# Side-chain chemistry at a nanobody–cupin interface

The site on this cupin from Sphingomonadaceae posed a mixed chemical problem. Aliphatic and aromatic side chains lay among polar loop residues and charges of both signs, so a binder had to cover nonpolar surface while leaving polar groups with partners or access to water. The binder was a 121-residue nanobody (VHH).

Target sequence: MTMTISHSAQAQDRRSTMEVTRKADQKTTDGSPEYFTGKVTISGQFQRPSPSRVGGATVHFEPGARTAWHTHPLGQTLIVTEGVGWTQVEGGPTIEFQAGDVLWCPPDRKHWHGATPTQAMTHIAIQESLNGSPVKWMEQVTDAQYRAGPGTDSGKP

Starting nanobody: EVQLVESGGGLVQPGGSLTLSCAASGSTFIINLMAWYRQAPGKKRELVAGIYYDRTAKYMDSVKGRFTISRDNAKNSVYLQMNSLRAEDTAVYYCTAKRQTRAYGPGDRYWGQGTLVTVSS

Computed backbone of the complex, before any changes:
Amino acid sequence: MTMTISHSAQAQDRRSTMEVTRKADQKTTDGSPEYFTGKVTISGQFQRPSPSRVGGATVHFEPGARTAWHTHPLGQTLIVTEGVGWTQVEGGPTIEFQAGDVLWCPPDRKHWHGATPTQAMTHIAIQESLNGSPVKWMEQVTDAQYRAGPGTDSGKP
Amino acid sequence: EVQLVESGGGLVQPGGSLTLSCAASGSTFIINLMAWYRQAPGKKRELVAGIYYDRTAKYMDSVKGRFTISRDNAKNSVYLQMNSLRAEDTAVYYCTAKRQTRAYGPGDRYWGQGTLVTVSS
């Protein structure tokens, strides 16, 4: 039995081409105040189609800005491209990091990250979706939790 | 796309109980957060209780110990058991659902039409 496939060739041909999203064509959006404290800017957000589940973005934090507490069901990689930042897993110490560092937050660990009070920070974030979602956003990080800084257990609820 | 259908509101005496129900339809992905908000006349809408897909729940202080939120993930339904009702619980209660298909961005939030709860003697 012979089946005719007439429309698949054009679709496959387009899928084989390198896709370039030029920097000038990338939109920059403000981070939602629901998920961030302070000024945060998101650019180059992507989500790869099935069977891939990877997505990411470039995220810029002004001094004092940070995420809310959150988890990623399959973890999160941060590749730091500019500045100095802070991160903390709940119950652990606040850790300082800088441009050139690569961070891994393990699956389902409640954490936050952001800039320091005095320096901006930019990172690429990469995470994978599970059941159609890459994230669980939780409560905001209070000023007291944030300003406790490196070397303390200030992230305890 | 996502539609929320609420039920269970009504008139009840102080100290009484009600169960609110809300079913979500039209989602092909998980619903990360389901919640109940309420708005009394002349007041701002406020979060009453919320429940994540993993069934972690959160409550406003004034309802802790009296209200219980639960969800059925197979039915995409959320329930609010309201016990020991007080006059101050009188409000329109709104079901809401939030879907996070991307790590960053506001997500998709959906609201029901509301169901009136009146607590009076």

All structures and binding outcomes were computed predictions of interface quality, and none was tested experimentally. In each round, a script changed the best design so far, here called the parent sequence. Numbering runs sequentially along each chain and follows no antibody scheme.

## Contacts across the three binding loops

In round 1, the predicted binding outlook for I30S+K98Y was strongly negative. Binder Ile30 in CDR1 had rested against target Asn131 and Ser133, while Lys98 in CDR3 had formed a salt bridge with target Glu34 and a hydrogen bond with target Tyr35. The variant could not be placed reliably. Serine offers less packing surface and tyrosine lacks the positive charge, so either change could have been responsible.

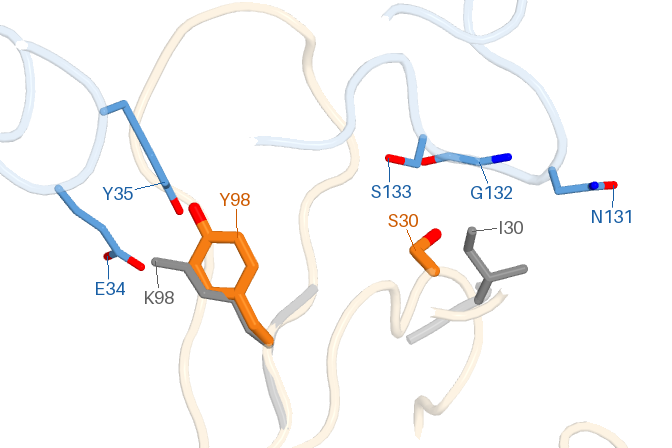
I30S+K98Y laid onto the parent pose, with old side chains gray, new ones orange and target residues, including Glu34, Tyr35, Asn131 and Ser133, blue. These views use one predicted model apiece and draw its polar contacts as dashes; the description keeps to bonds found in a majority of the models.

In round 2, Y52A appeared highly detrimental to predicted binding. In the binder's CDR2, Tyr52 had lain against target Lys136 and hydrogen-bonded to the backbone of target Trp137. Alanine gave no dependable pose, plausibly because a methyl group cannot cover the lysine's hydrocarbon chain as a ring can.

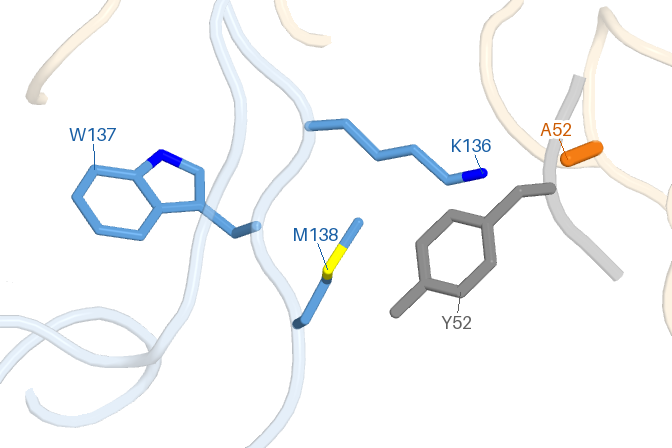
Y52A beside target Lys136, Trp137 and Met138.

Against the target, the I30R+Y104M form of round 3 was predicted to perform far worse than the parent sequence. Tyr104 in CDR3 had nestled among target Phe36, Ile42, Gln45, Ala57, Val59, Ala125 and Trp137, with a hydrogen bond to Gln76 and another from its backbone to Gln45. No convincing complex emerged. Flexible methionine may have filled this largely nonpolar pocket poorly, but its effect could not be separated from that of the new charge at binder position 30.

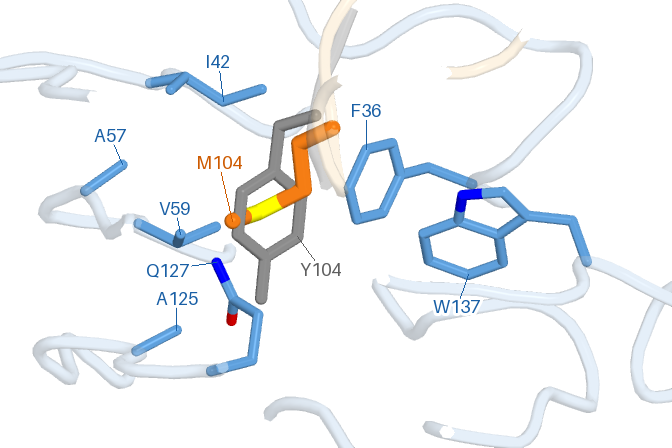
Y104M among target Phe36, Ile42, Ala57, Val59, Ala125, Gln127 and Trp137.

For the Y52F variant of round 4, the predicted strength of binding grew. Binder Phe52 still lay against target Lys136 but gave up the hydrogen bond to the Trp137 backbone. This suggested that the ring was the useful part of the tyrosine, although the contacts did not explain why removing the hydroxyl helped. Y52F was carried forward.

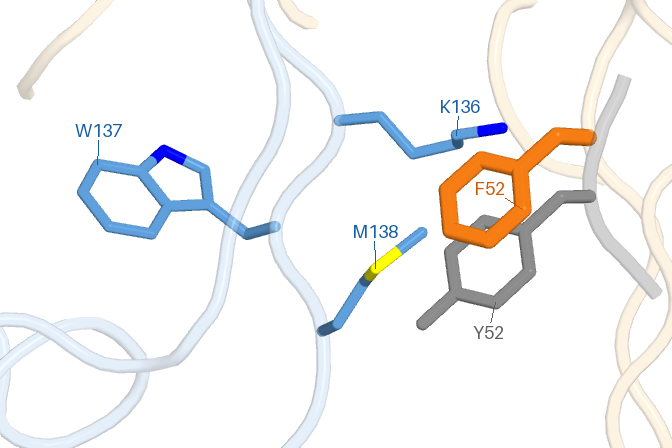
Y52F beside target Lys136, Trp137 and Met138.

In round 5, the binder was changed by F52M+Y104W. What followed for modeled binding was severe impairment. The parent sequence had set Phe52 against target Lys136 and Tyr104 in the nonpolar pocket, whereas the variant had no trustworthy placement. Methionine removed a ring and tryptophan may have been too bulky for the pocket, but neither was tested alone.

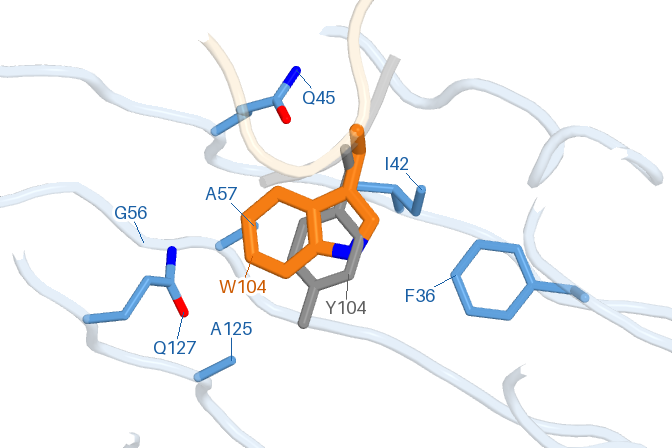
Y104W among target residues including Phe36, Ile42, Gln45, Ala57 and Ala125.

## The target loop around Ser133 and neighboring Lys136

When N32R+Q100I was modeled in round 6, the complex was greatly destabilized. Asn32 in CDR1 had touched target Ser133, and Gln100 in CDR3 had hydrogen-bonded to target Tyr35 and, through its backbone, to Ser133. The variant's pose was unresolved. Arginine may have crowded the target loop, and isoleucine has no side-chain group for hydrogen bonding.

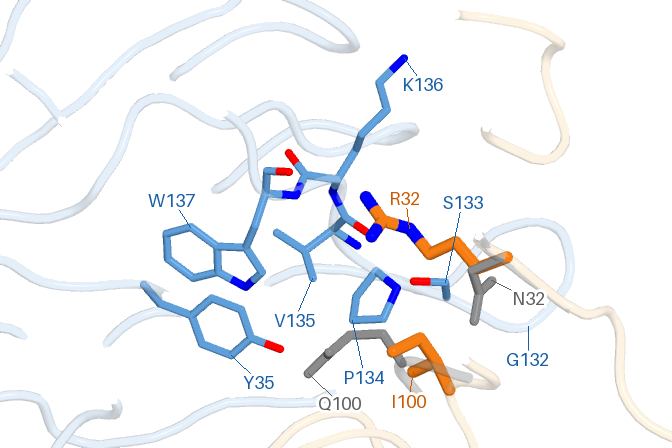
N32R+Q100I laid onto the parent pose, with target Tyr35 and Gly132 through Trp137.

The computed binding outlook for D54W, in round 7, was sharply negative. Asp54 in CDR2 had formed a salt bridge with target Lys136. Tryptophan replaced that small anion with a large neutral ring system, and no reliable pose was found. Lost charge pairing, added bulk or both could have accounted for this.

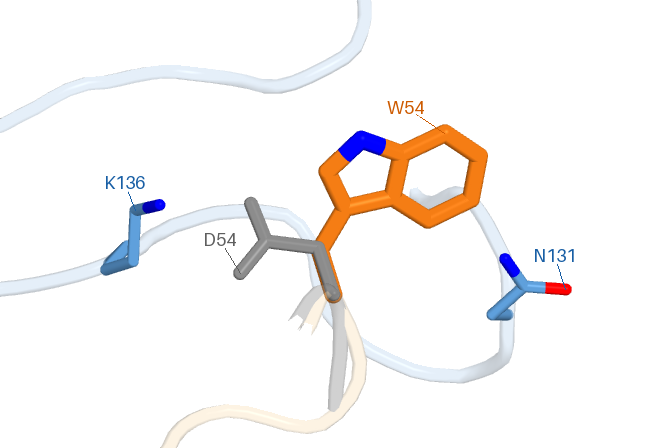
D54W laid onto the parent pose near target Asn131 and Lys136.

In round 8, N32I appeared very damaging to predicted binding. Binder Asn32 had sat against target Ser133, and with isoleucine the nanobody could not be positioned with confidence. A branched hydrocarbon probably suited this polar loop less well than a compact amide did.

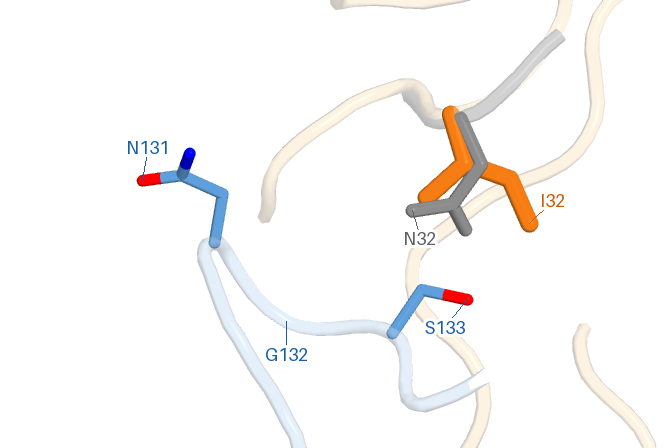
N32I laid onto the parent pose beside target Asn131, Gly132 and Ser133.

The D54Y form of round 9 was predicted to perform far worse against the target than the parent sequence. The binder again lost the carboxylate that had paired with target Lys136, and again lacked a credible pose. Tyrosine's hydroxyl was apparently no substitute for a small, charged side chain.

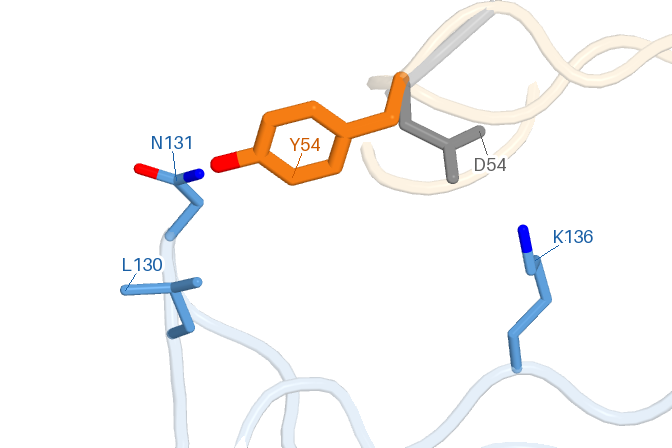
D54Y laid onto the parent pose near target Leu130, Asn131 and Lys136.

For the I30Y variant of round 10, the expected strength of binding shrank. Binder Ile30 had touched target Asn131. In a shifted pose, Tyr30 hydrogen-bonded to target Thr71, Asp108 and the His72 backbone, and pressed against Thr71, His72, Pro73, Ser133, Val135 and Lys136. Binder Phe29 also gained contacts with target Pro73, Leu130 and Asn131. However, binder Asn32, Phe52 and Tyr53 lost their packing against target Ser133, Lys136 and Asn131, respectively. The new contacts seemingly did not repay those displaced.

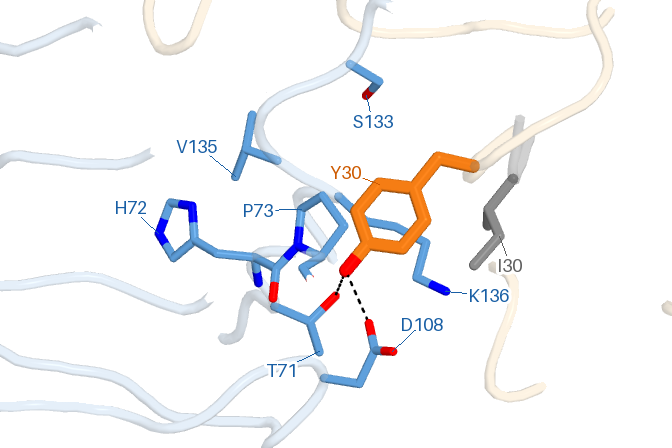
I30Y with the old binder laid onto the new pose, near target residues including Thr71, His72, Pro73 and Asp108.

In round 11, the binder was changed by F52I+T56L, and a large impairment of predicted binding followed. Both CDR2 residues had engaged target Lys136, Phe52 by packing and Thr56 by a hydrogen bond. The variant yielded no dependable complex. The aliphatic replacements removed a ring and a hydroxyl together, so the cost of each remained unknown.

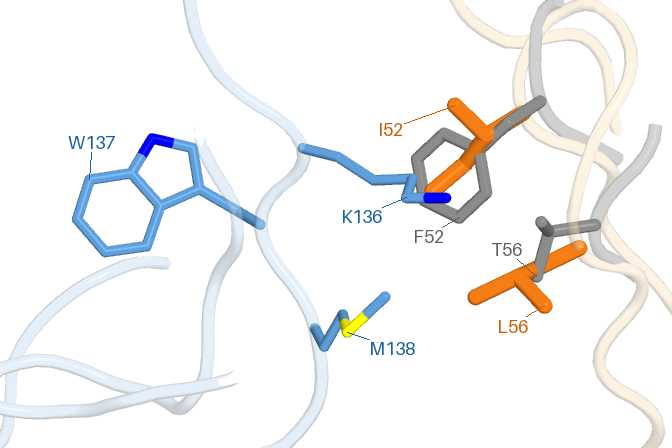
F52I+T56L laid onto the parent pose beside target Lys136, Trp137 and Met138.

## Polar contacts at target Gln45 and Glu34

When N32E+R102T was modeled in round 12, the complex was strongly destabilized. Binder Asn32 had contacted target Ser133, and Arg102 in CDR3 had leaned on target Gln45. The variant's placement was uncertain. Threonine may have been too short to reach Gln45, or glutamate may have fitted the loop poorly, in line with the other replacements of Asn32.

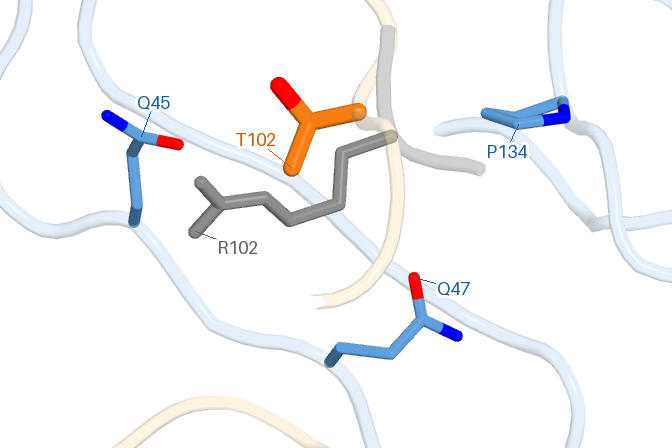
R102T near target Gln45, Gln47 and Pro134.

In round 13, the predicted binding outlook for R55G+R109S was positive. Position 55 in CDR2 made no lasting target contact as either arginine or glycine. Arg109 in CDR3 had formed a salt bridge with target Glu34, which serine gave up, and binder Asp54 now lay near the like-charged target Asp108. These contacts did not explain the gain. Glycine might have eased the CDR2 turn, but neither change was isolated. Both joined Y52F in the parent sequence.

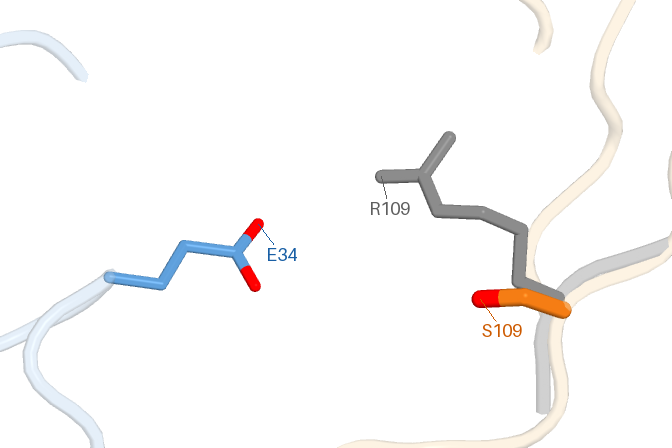
R109S near target Glu34.

## Contacts at target Lys136 and Tyr35

In round 14, F52Y appeared detrimental to modeled binding. Binder Tyr52 kept the packing against target Lys136 and restored the hydrogen bond to the Trp137 backbone, while binder Gln100 gained contact with target Val135. The result agreed with round 4. One possible reason was that the hydrogen bond did not repay the cost of stripping water from the hydroxyl.

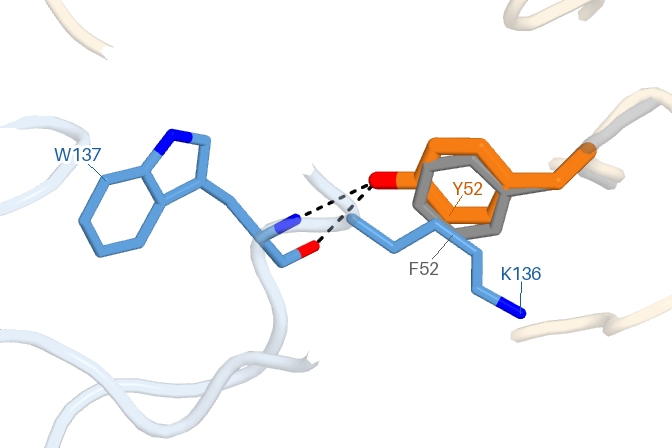
F52Y beside target Lys136 and Trp137.

Against the target, the F52N form of round 15 was computed to perform far worse than the parent sequence. Binder Phe52 had covered target Lys136, whereas asparagine produced no reliable pose. As with alanine, the likely deficit was a broad nonpolar face.

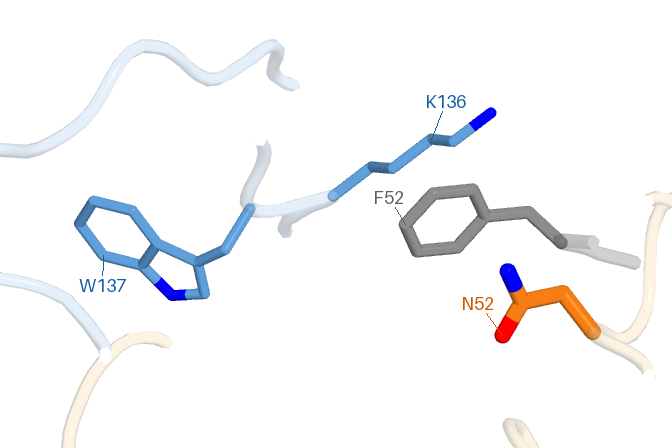
F52N beside target Lys136 and Trp137.

For the Q100T variant of round 16, predicted binding strength fell. Binder Thr100 retained the backbone hydrogen bond to target Ser133 but lost the bond that glutamine's side chain had made to target Tyr35. Threonine, though polar, was probably too short. Binder Asp54 was no longer close to target Asp108, but any relief from repulsion was evidently insufficient.

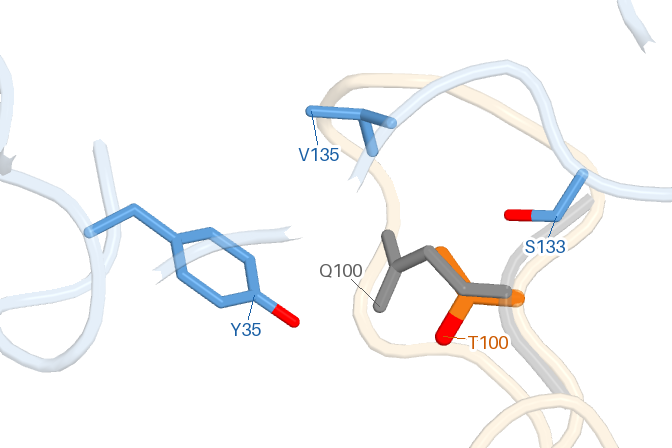
Q100T near target Tyr35, Ser133 and Val135.

In round 17, the binder was changed by F52D. What followed for predicted binding was a steep decline. Binder Asp52 still touched target Lys136 and added a salt bridge to it, and binder Asp54 no longer approached target Asp108. However, binder Lys58 lost its hydrogen bond to the target's Trp137 backbone. With Asp54 already pairing with Lys136, a second carboxylate probably offered too little to replace the ring.

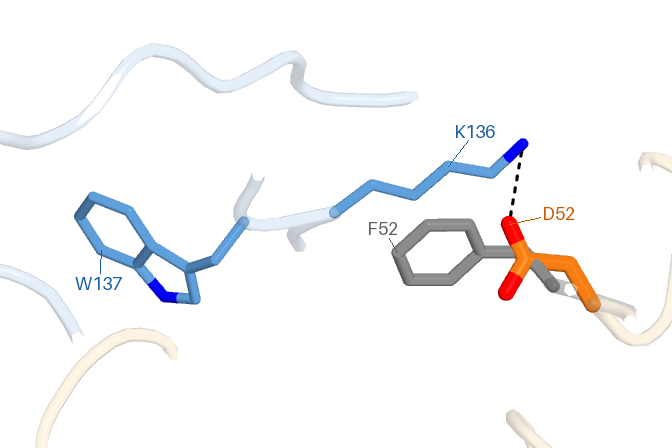
F52D beside target Lys136 and Trp137.

## The whole interface

The best design carried Y52F+R55G+R109S. It was predicted to bind far better than the starting nanobody, with moderate confidence in the modeled interface.

Final sequence: EVQLVESGGGLVQPGGSLTLSCAASGSTFIINLMAWYRQAPGKKRELVAGIFYDGTAKYMDSVKGRFTISRDNAKNSVYLQMNSLRAEDTAVYYCTAKRQTRAYGPGDSYWGQGTLVTVSS

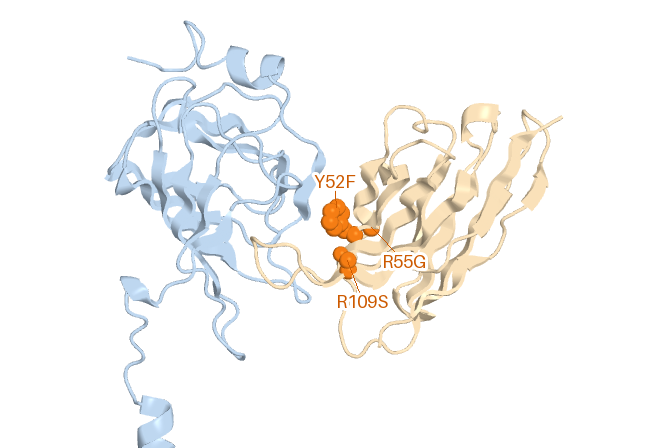
The final complex, with the target pale blue, the binder pale orange and the side chains that differ from the start as orange spheres.

The predictions favored a CDR3 that placed Tyr104 in the target's nonpolar pocket, a positive Lys98 against target Glu34 and Tyr35, and a long, polar Gln100 within reach of Tyr35. Of these, only Gln100 was changed alone. Around target Lys136, they favored a CDR2 with an aromatic ring at position 52, preferably phenylalanine, and a small acid at 54, accompanied by hydrogen bonds from Thr56 to Lys136 and from Lys58 to the target's Trp137 backbone. In CDR1, Ile30 and the compact amide of Asn32 suited the target's Asn131–Ser133 loop. Glycine at binder position 55 and serine at 109 were favored as a pair, for reasons that remained unclear.

The predictions disfavored nonaromatic residues at binder position 52, bulky neutral rings at 54, a branched hydrocarbon at 32 and a shorter side chain at 100. They also disfavored new hydrogen bonds or salt bridges that came at the expense of the ring packing against target Lys136.